Interviewer: The target is a translation elongation factor EFTu/EF1A C-terminal domain-containing protein from Flavobacteriales.

Target sequence: MLQSHFVALLTYVSEKNGGRKTPASSGYRPTLKFTYIDGEFSGVQHFIDTDLVFAGDTVSAEITLINTDNFKGKLYVGLDFEFFEGPILIGSGIITQIGKEFMLFQNEKR

Starting nanobody, numbered sequentially along the chain: QGQLVESGGGLVQPGGSLRLSCADAGSFDDILSMGWYRQAPGKERELVARIYGGIYINYADFVKGRFTISRDNAKSTLYLQMNSLKPEDTAMYYCAKRAFTGRGTEETYWGQGTRVTVSA

Predicted complex (target, then binder):
Amino acid sequence: MLQSHFVALLTYVSEKNGGRKTPASSGYRPTLKFTYIDGEFSGVQHFIDTDLVFAGDTVSAEITLINTDNFKGKLYVGLDFEFFEGPILIGSGIITQIGKEFMLFQNEKR
Amino acid sequence: QGQLVESGGGLVQPGGSLRLSCADAGSFDDILSMGWYRQAPGKERELVARIYGGIYINYADFVKGRFTISRDNAKSTLYLQMNSLKPEDTAMYYCAKRAFTGRGTEETYWGQGTRVTVSA
Repeated sequence: MLQSHFVALLTYVSEKNGGRKTPASSGYRPTLKFTYIDGEFSGVQHFIDTDLVFAGDTVSAEITLINTDNFKGKLYVGLDFEFFEGPILIGSGIITQIGKEFMLFQNEKR
Repeated sequence: QGQLVESGGGLVQPGGSLRLSCADAGSFDDILSMGWYRQAPGKERELVARIYGGIYINYADFVKGRFTISRDNAKSTLYLQMNSLKPEDTAMYYCAKRAFTGRGTEETYWGQGTRVTVSA
């Protein structure tokens, strides 16, 4: 069973406003930018309750970050982020749940 | 630029109620979130309540069940029902809308605010 780092509600930009022209499937890995966290990150989206997500859709997804080194206690429920393909804004998300194991990992002392 | 107009503020006694309204006359299709923020004199603007994606609701901790955010899609209007008001709720209350634009960007639009005064 996949251990995701957090769950987010995602809103994809509509096609007419420059969103994707083809649907996304689970495993989609756009670049993420979080509010109040500098830098760009990669996060894999695993969609809950659907196989495909289209431009303009709102969907819940489990998110797994590729590299967690820069997140020392910075992720919380209600934190916003945007996701991109290169310079193109593809959508936005809000963290709705953080995994218990990932919460403990974030808060460990070094 | 969005055209958000707040109303419903006023003077109220402690323990009283007010209902704030935010009419959205903007033309944006891709609304990401709408919410209420407040700013008391000498303090930073802070989130009160937000609806993200039309379904996920976020309240600040100080709300403690006293306020309820809702949206009437037919009237394009966001509401904040405020009950059990306290003097510390005195502030300017702002409506905010975040939306994707036709230029491939995300923008936040603010109203001009409505004043709430709870007599101390």

Designer: The structures and binding effects here are all computed estimates that would need confirming by experiment.

Interviewer: The first trial is Y52N, in the binder's CDR2. Y52 hydrogen-bonds to target S92 and the G93 backbone, and rests against G93 and I94. How would asparagine fare relative to the start?

Designer: Likely far worse, and no reliable bound pose emerges. Asparagine can form hydrogen bonds, but it probably lacks the reach and broad surface that a ring brings to this target strand.

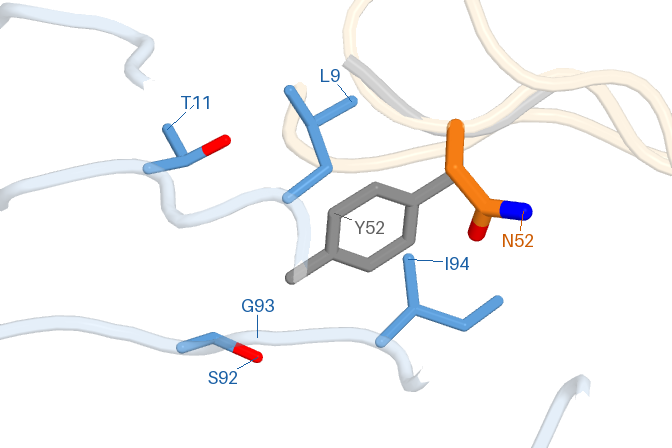
Y52N laid onto the earlier design's pose, with the old side chain gray, the new one orange, and target residues including S92, G93 and I94 blue. These views use one predicted model apiece and draw its polar contacts as dashes; the text goes by what most predictions agree on, which may be fewer bonds.

Interviewer: In CDR1, D29 lies against target K16 and forms a salt bridge with it. How should D29N rank against the running best?

Designer: Far below it in the predictions, with no convincing placement on the target. Asparagine is nearly the same size as aspartate but neutral, which suggests that the negative charge is what matters.

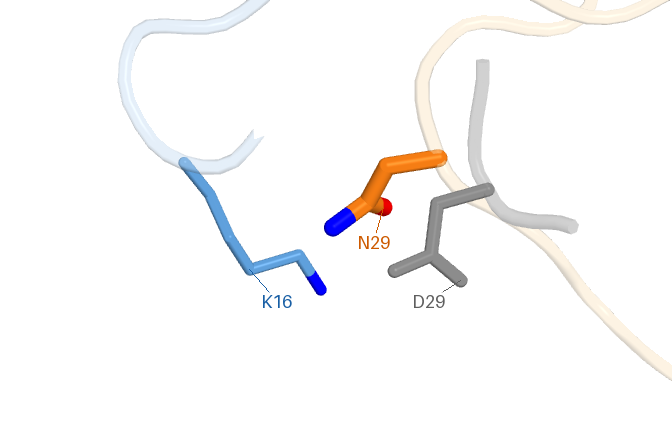
D29N beside target K16.

Interviewer: In CDR3, R98 forms a salt bridge with target D80. True or false: R98Y would favor binding.

Designer: False; predicted binding is far worse, and the pose is uncertain. Tyrosine removes the positive charge facing D80, and its rigid ring may also fit poorly there.

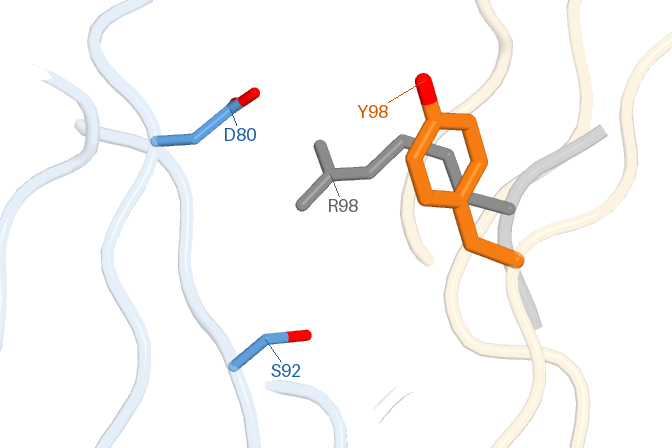
R98Y with target D80 and S92.

Interviewer: Were the binder to carry R98K instead, replacing that same partner of target D80, how would it fare?

Designer: Likely better, so R98K enters the running best. Lysine keeps the salt bridge. Its smaller charged tip may be easier to accommodate, though the contacts alone don't explain the gain.

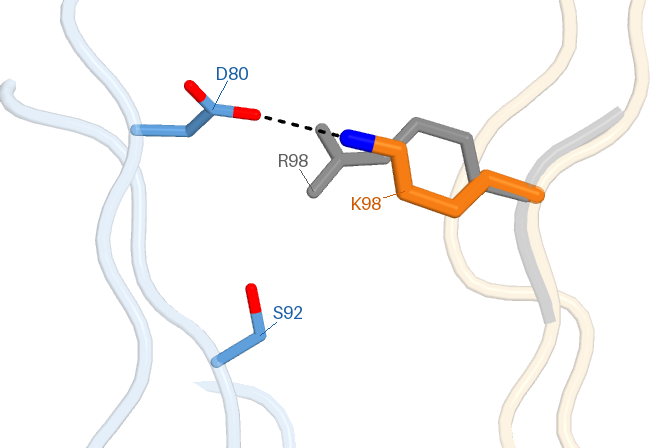
R98K with target D80 and S92.

Interviewer: F100, also in CDR3, spreads over target T11, V13, L89, G91 and S92. Where does F100V rank?

Designer: Below the running best, as modelled. Valine reaches only V13 and L89. Elsewhere, binder D29 loses its salt bridge to target K16, and binder L32 leaves target S92. Valine is hydrophobic too, but it seems too small to cover this patch.

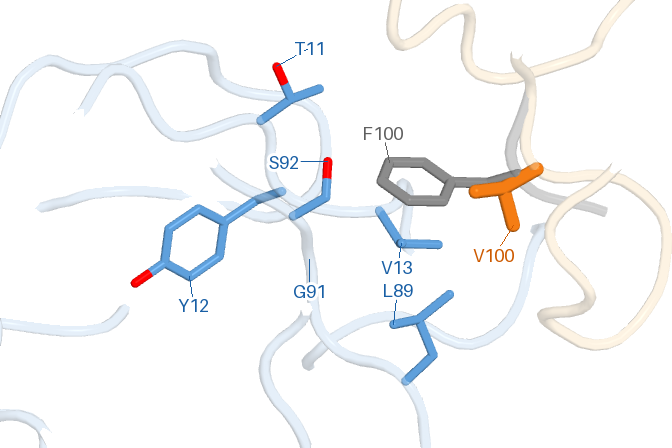
F100V among target T11, V13, L89, G91 and S92.

Interviewer: The next trial combines R50Y, Y56R and G104Y. In CDR2, R50 pairs with target D80 and hydrogen-bonds to the G78 backbone, while Y56 lies on target I94 and T96. G104, in CDR3, grazes target N17 and L89. Is it true that these changes would favor binding?

Designer: No, they are expected to disfavor it heavily, and no dependable pose appears. Trading the ring at 56 for a charge beside hydrophobic I94 could be costly, but the three effects can't be separated.

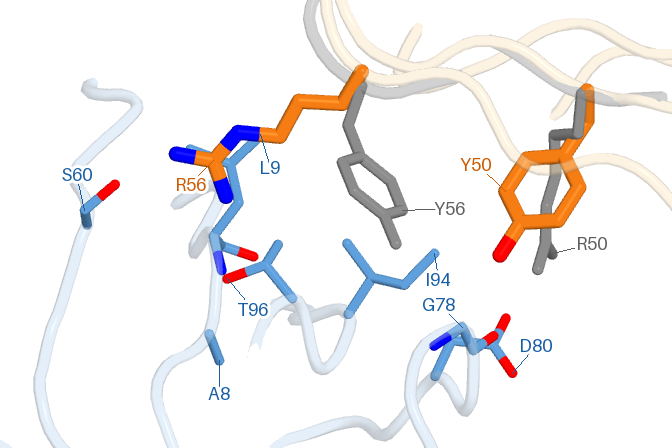
Y56R and R50Y laid onto the earlier design's pose, near target G78, D80, I94 and T96.

Interviewer: How would the binder fare with R50Q, G53A and I55R, all in CDR2? R50 has those links to target G78 and D80, G53 skims target L9 and T11, and I55 leans on L9.

Designer: Likely better, and all three join K98 in the running best. Q50 gives up the salt bridge and hydrogen bond, only brushing target G78 and I94. A53 makes light contact with target L9, T11 and T58. R55 lies against L9 and T58 and hydrogen-bonds to the T58 backbone. Arginine's long stem and polar tip plausibly suit that spot, but no single change can take the credit. The bridge from position 50 appears dispensable in this combination.

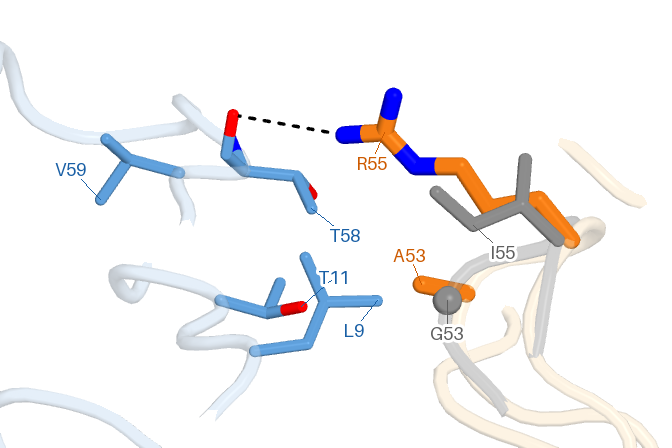
I55R and G53A with target L9, T11, T58 and V59.

Interviewer: Now take Y52W, F100I and G104M together. Y52 currently sits against target L9, G93 and I94, with hydrogen bonds to S92 and G93. F100 covers the patch around target V13 and L89, and G104 grazes target N17 and L89. How does this variant rank?

Designer: Far below the running best in predicted binding. W52 contacts target L9, S92, G93 and I94 without the tyrosine's hydrogen bonds, I100 keeps only V13 and L89, and M104 meets target I88. Binder E106 gains a hydrogen bond to target S92, while binder R55 loses its bond to target T58. Isoleucine's reduced coverage resembles valine's and may contribute, but this trial doesn't isolate it.

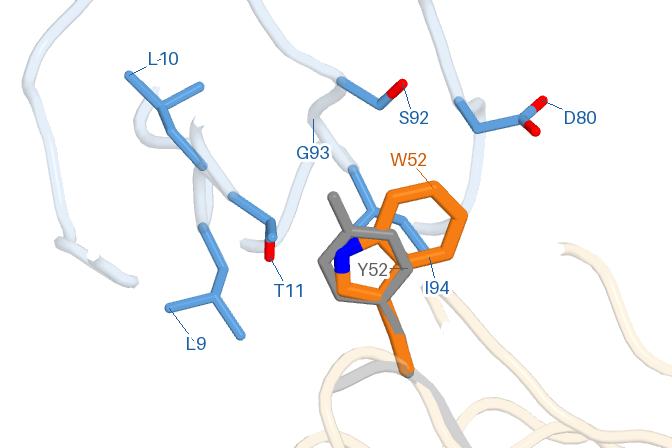
Y52W with target L9, S92, G93 and I94.

Interviewer: L32, in CDR1, rests on target T11 and S92. F100 shares those contacts within its wider patch, and its neighbor T101 just reaches target N17. True or false: L32K, F100L and T101Y together would favor binding.

Designer: False; the computed result is far worse. K32 keeps S92 and forms a salt bridge with target D80, while binder K98 loses its own. L100 holds target V13, L89, G91 and S92 but misses T11, and Y101 settles against N17. Binder A53 gains contact with target L9, and binder G102 makes a backbone hydrogen bond with N17. Perhaps the lysines compete for D80, or uncovering T11 is costly. New contacts can evidently accompany a poorer prediction.

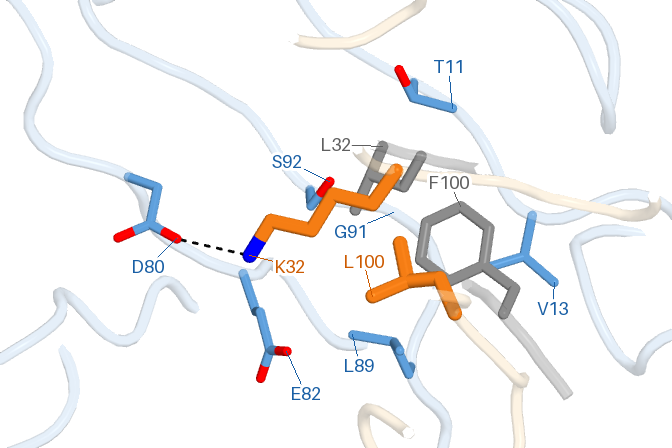
F100L and L32K with target T11, V13, D80, L89 and S92.

Interviewer: What would Q50T, N58D and T101L do together? All three original side chains make only glancing contact: Q50 with target G78 and I94, N58 in CDR2 with those and target V77, and T101 with target N17.

Designer: The binder would likely fare far worse, with no trustworthy pose to inspect. An added negative charge in the region of target D80 might be unwelcome, but that is a guess. Lightly contacting positions aren't necessarily free to vary.

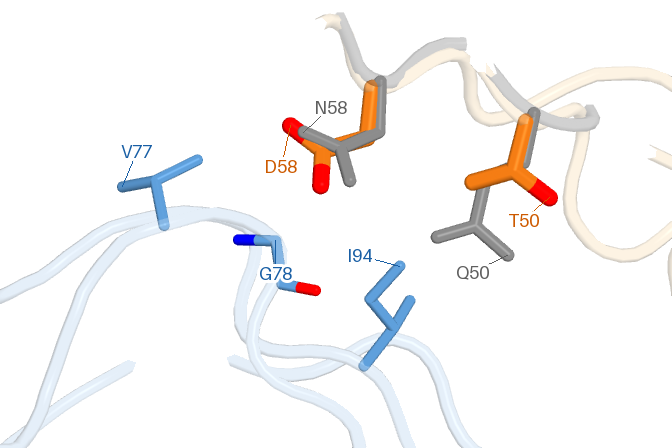
N58D and Q50T laid onto the earlier design's pose, near target V77, G78 and I94.

Interviewer: How should Y52W rank on its own? It replaces the tyrosine that touches target L9, G93 and I94 and hydrogen-bonds to S92 and G93.

Designer: Above the running best in the predictions, so it is carried forward. W52 spans target L9, D80, S92, G93 and I94, and binder E106 gains a hydrogen bond to S92. The broader ring and that new bond seem to outweigh the tyrosine's lost bonds. This also suggests that the earlier combination suffered from F100I, G104M or the interplay among its changes.

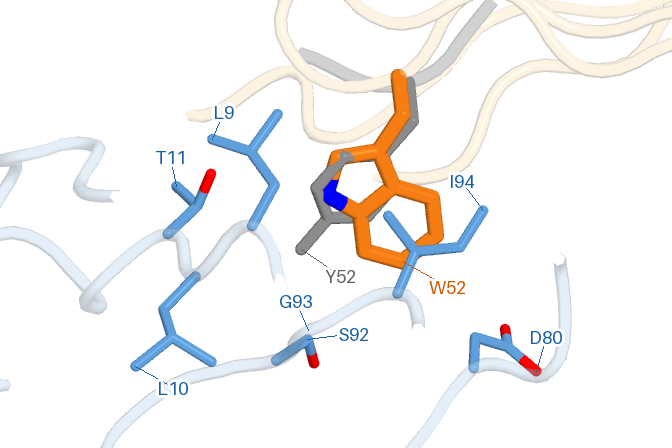
Y52W with target L9, D80, S92, G93 and I94.

Interviewer: E106, in CDR3, has that bond to target S92 and touches target E82, but sits close to the like charges of D80 and E82. True or false: E106Y would favor binding.

Designer: False; it is predicted to bind worse. Y106 lies on target L89 and lacks the S92 bond. Binder W52 gains target L10 and T11 but loses D80, and binder F100 gains target N17. In CDR1, D30 loses a hydrogen bond to target S14, and L32 leaves T11. Relieving the repulsion apparently doesn't repay the lost bonds and shifted packing.

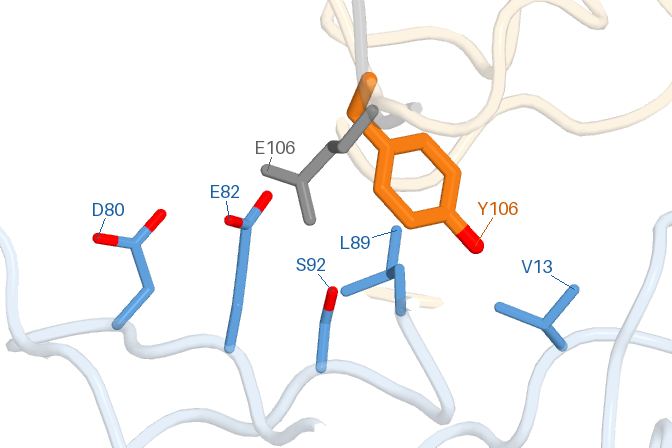
E106Y with target D80, E82, L89 and S92.

Interviewer: Binder D30 hydrogen-bonds to target S14, including its backbone, and to N17. Were the binder to carry D30L, how would it fare?

Designer: Likely far worse, and it finds no credible pose. Leucine's side chain cannot accept hydrogen bonds, so it probably leaves this polar target loop without a partner.

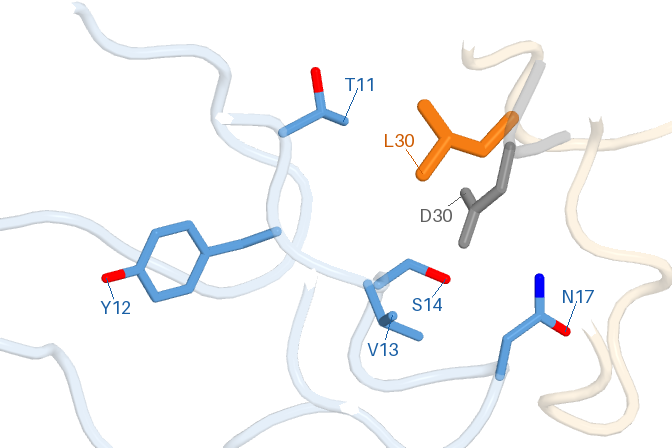
D30L laid onto the earlier design's pose, near target V13, S14 and N17.

Interviewer: Where would E106F rank? It replaces the glutamate that bonds to target S92 and lies against E82.

Designer: Far below the running best, as computed. F106 contacts target V13, L89 and S92, while binder F100 loses target T11 and G91 and gains N17. Binder W52 again trades target D80 for L10 and T11. Neither ring at 106 keeps the S92 hydrogen bond, and phenylalanine may additionally crowd F100 on its patch.

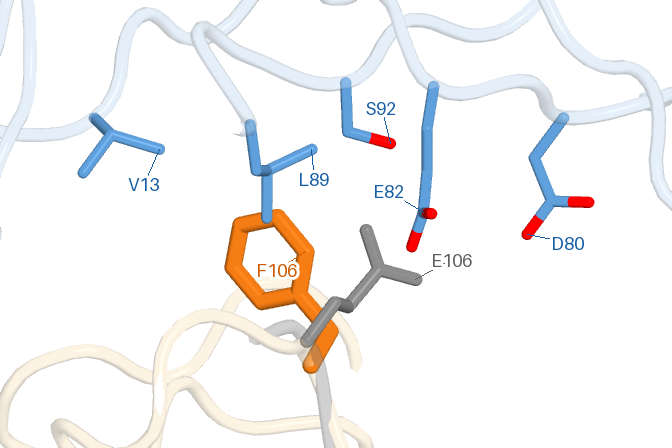
E106F with target V13, D80, E82, L89 and S92.

Interviewer: Binder T101 only brushes target N17. Is it true that T101V would favor binding?

Designer: No, it is expected to disfavor it. Valine has a similar shape and makes the same faint contact, while binder E106 no longer rests on target E82. The threonine hydroxyl might help position CDR3, but the contacts offer little explanation.

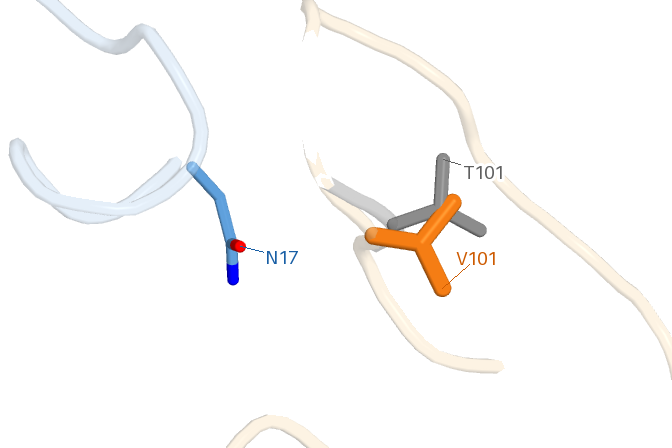
T101V beside target N17.

Interviewer: With the CDR2 changes in place, F100 still covers target T11, V13, L89, G91 and S92. How would F100V fare in this setting?

Designer: Likely worse. Valine again holds only V13 and L89, although binder D30 now nestles against target S14. The same result in two backgrounds supports the idea that this patch prefers a broad ring.

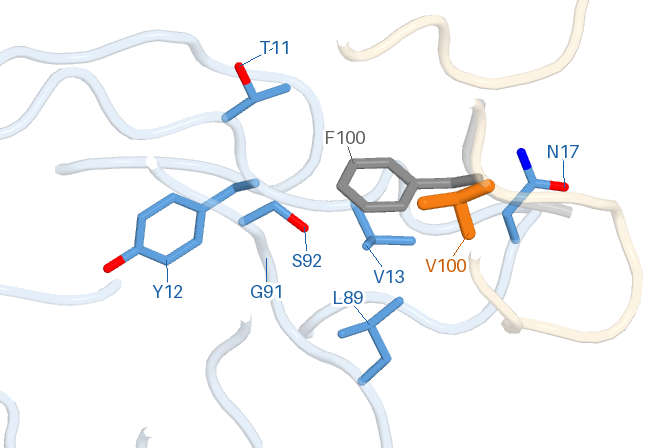
F100V among target T11, V13, L89, G91 and S92.

Interviewer: Which design ranks highest overall?

Designer: The one carrying R50Q, Y52W, G53A, I55R and R98K. It is predicted to bind far better than the start, with moderate confidence in the modelled interface.

Its sequence is: QGQLVESGGGLVQPGGSLRLSCADAGSFDDILSMGWYRQAPGKERELVAQIWAGRYINYADFVKGRFTISRDNAKSTLYLQMNSLKPEDTAMYYCAKKAFTGRGTEETYWGQGTRVTVSA

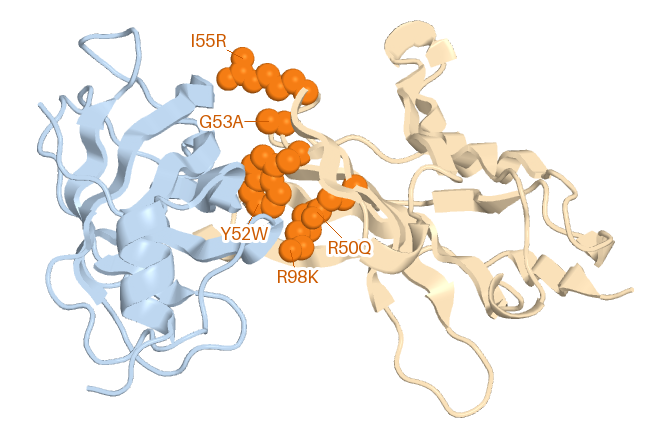
The whole final complex, with the target pale blue, the binder pale orange and the side chains that differ from the start as orange spheres.

Interviewer: What does this target want from a binder?

Designer: The predictions favor broad aromatic side chains over the target's strands: tryptophan at binder 52, against target L9 and S92 through I94, and phenylalanine at binder 100, over the patch around target V13 and L89. Binder L32 and Y56 add packing, though neither is changed alone.

Around that core, they favor matched polar partners: binder D29 for target K16, binder D30 for target S14 and N17, and a positive charge at binder 98, preferably lysine, for target D80. Binder Q50, A53 and R55 are favored as a set. Glutamate at binder 106, bonded to target S92, outranks both aromatic replacements despite its acidic neighbors, and threonine outranks valine at binder 101.

They argue against shrinking the binder's side chains at 52 and 100, removing the charges at 29 and 98, or putting hydrophobic bulk in place of the hydrogen-bonding groups at 30 and 106.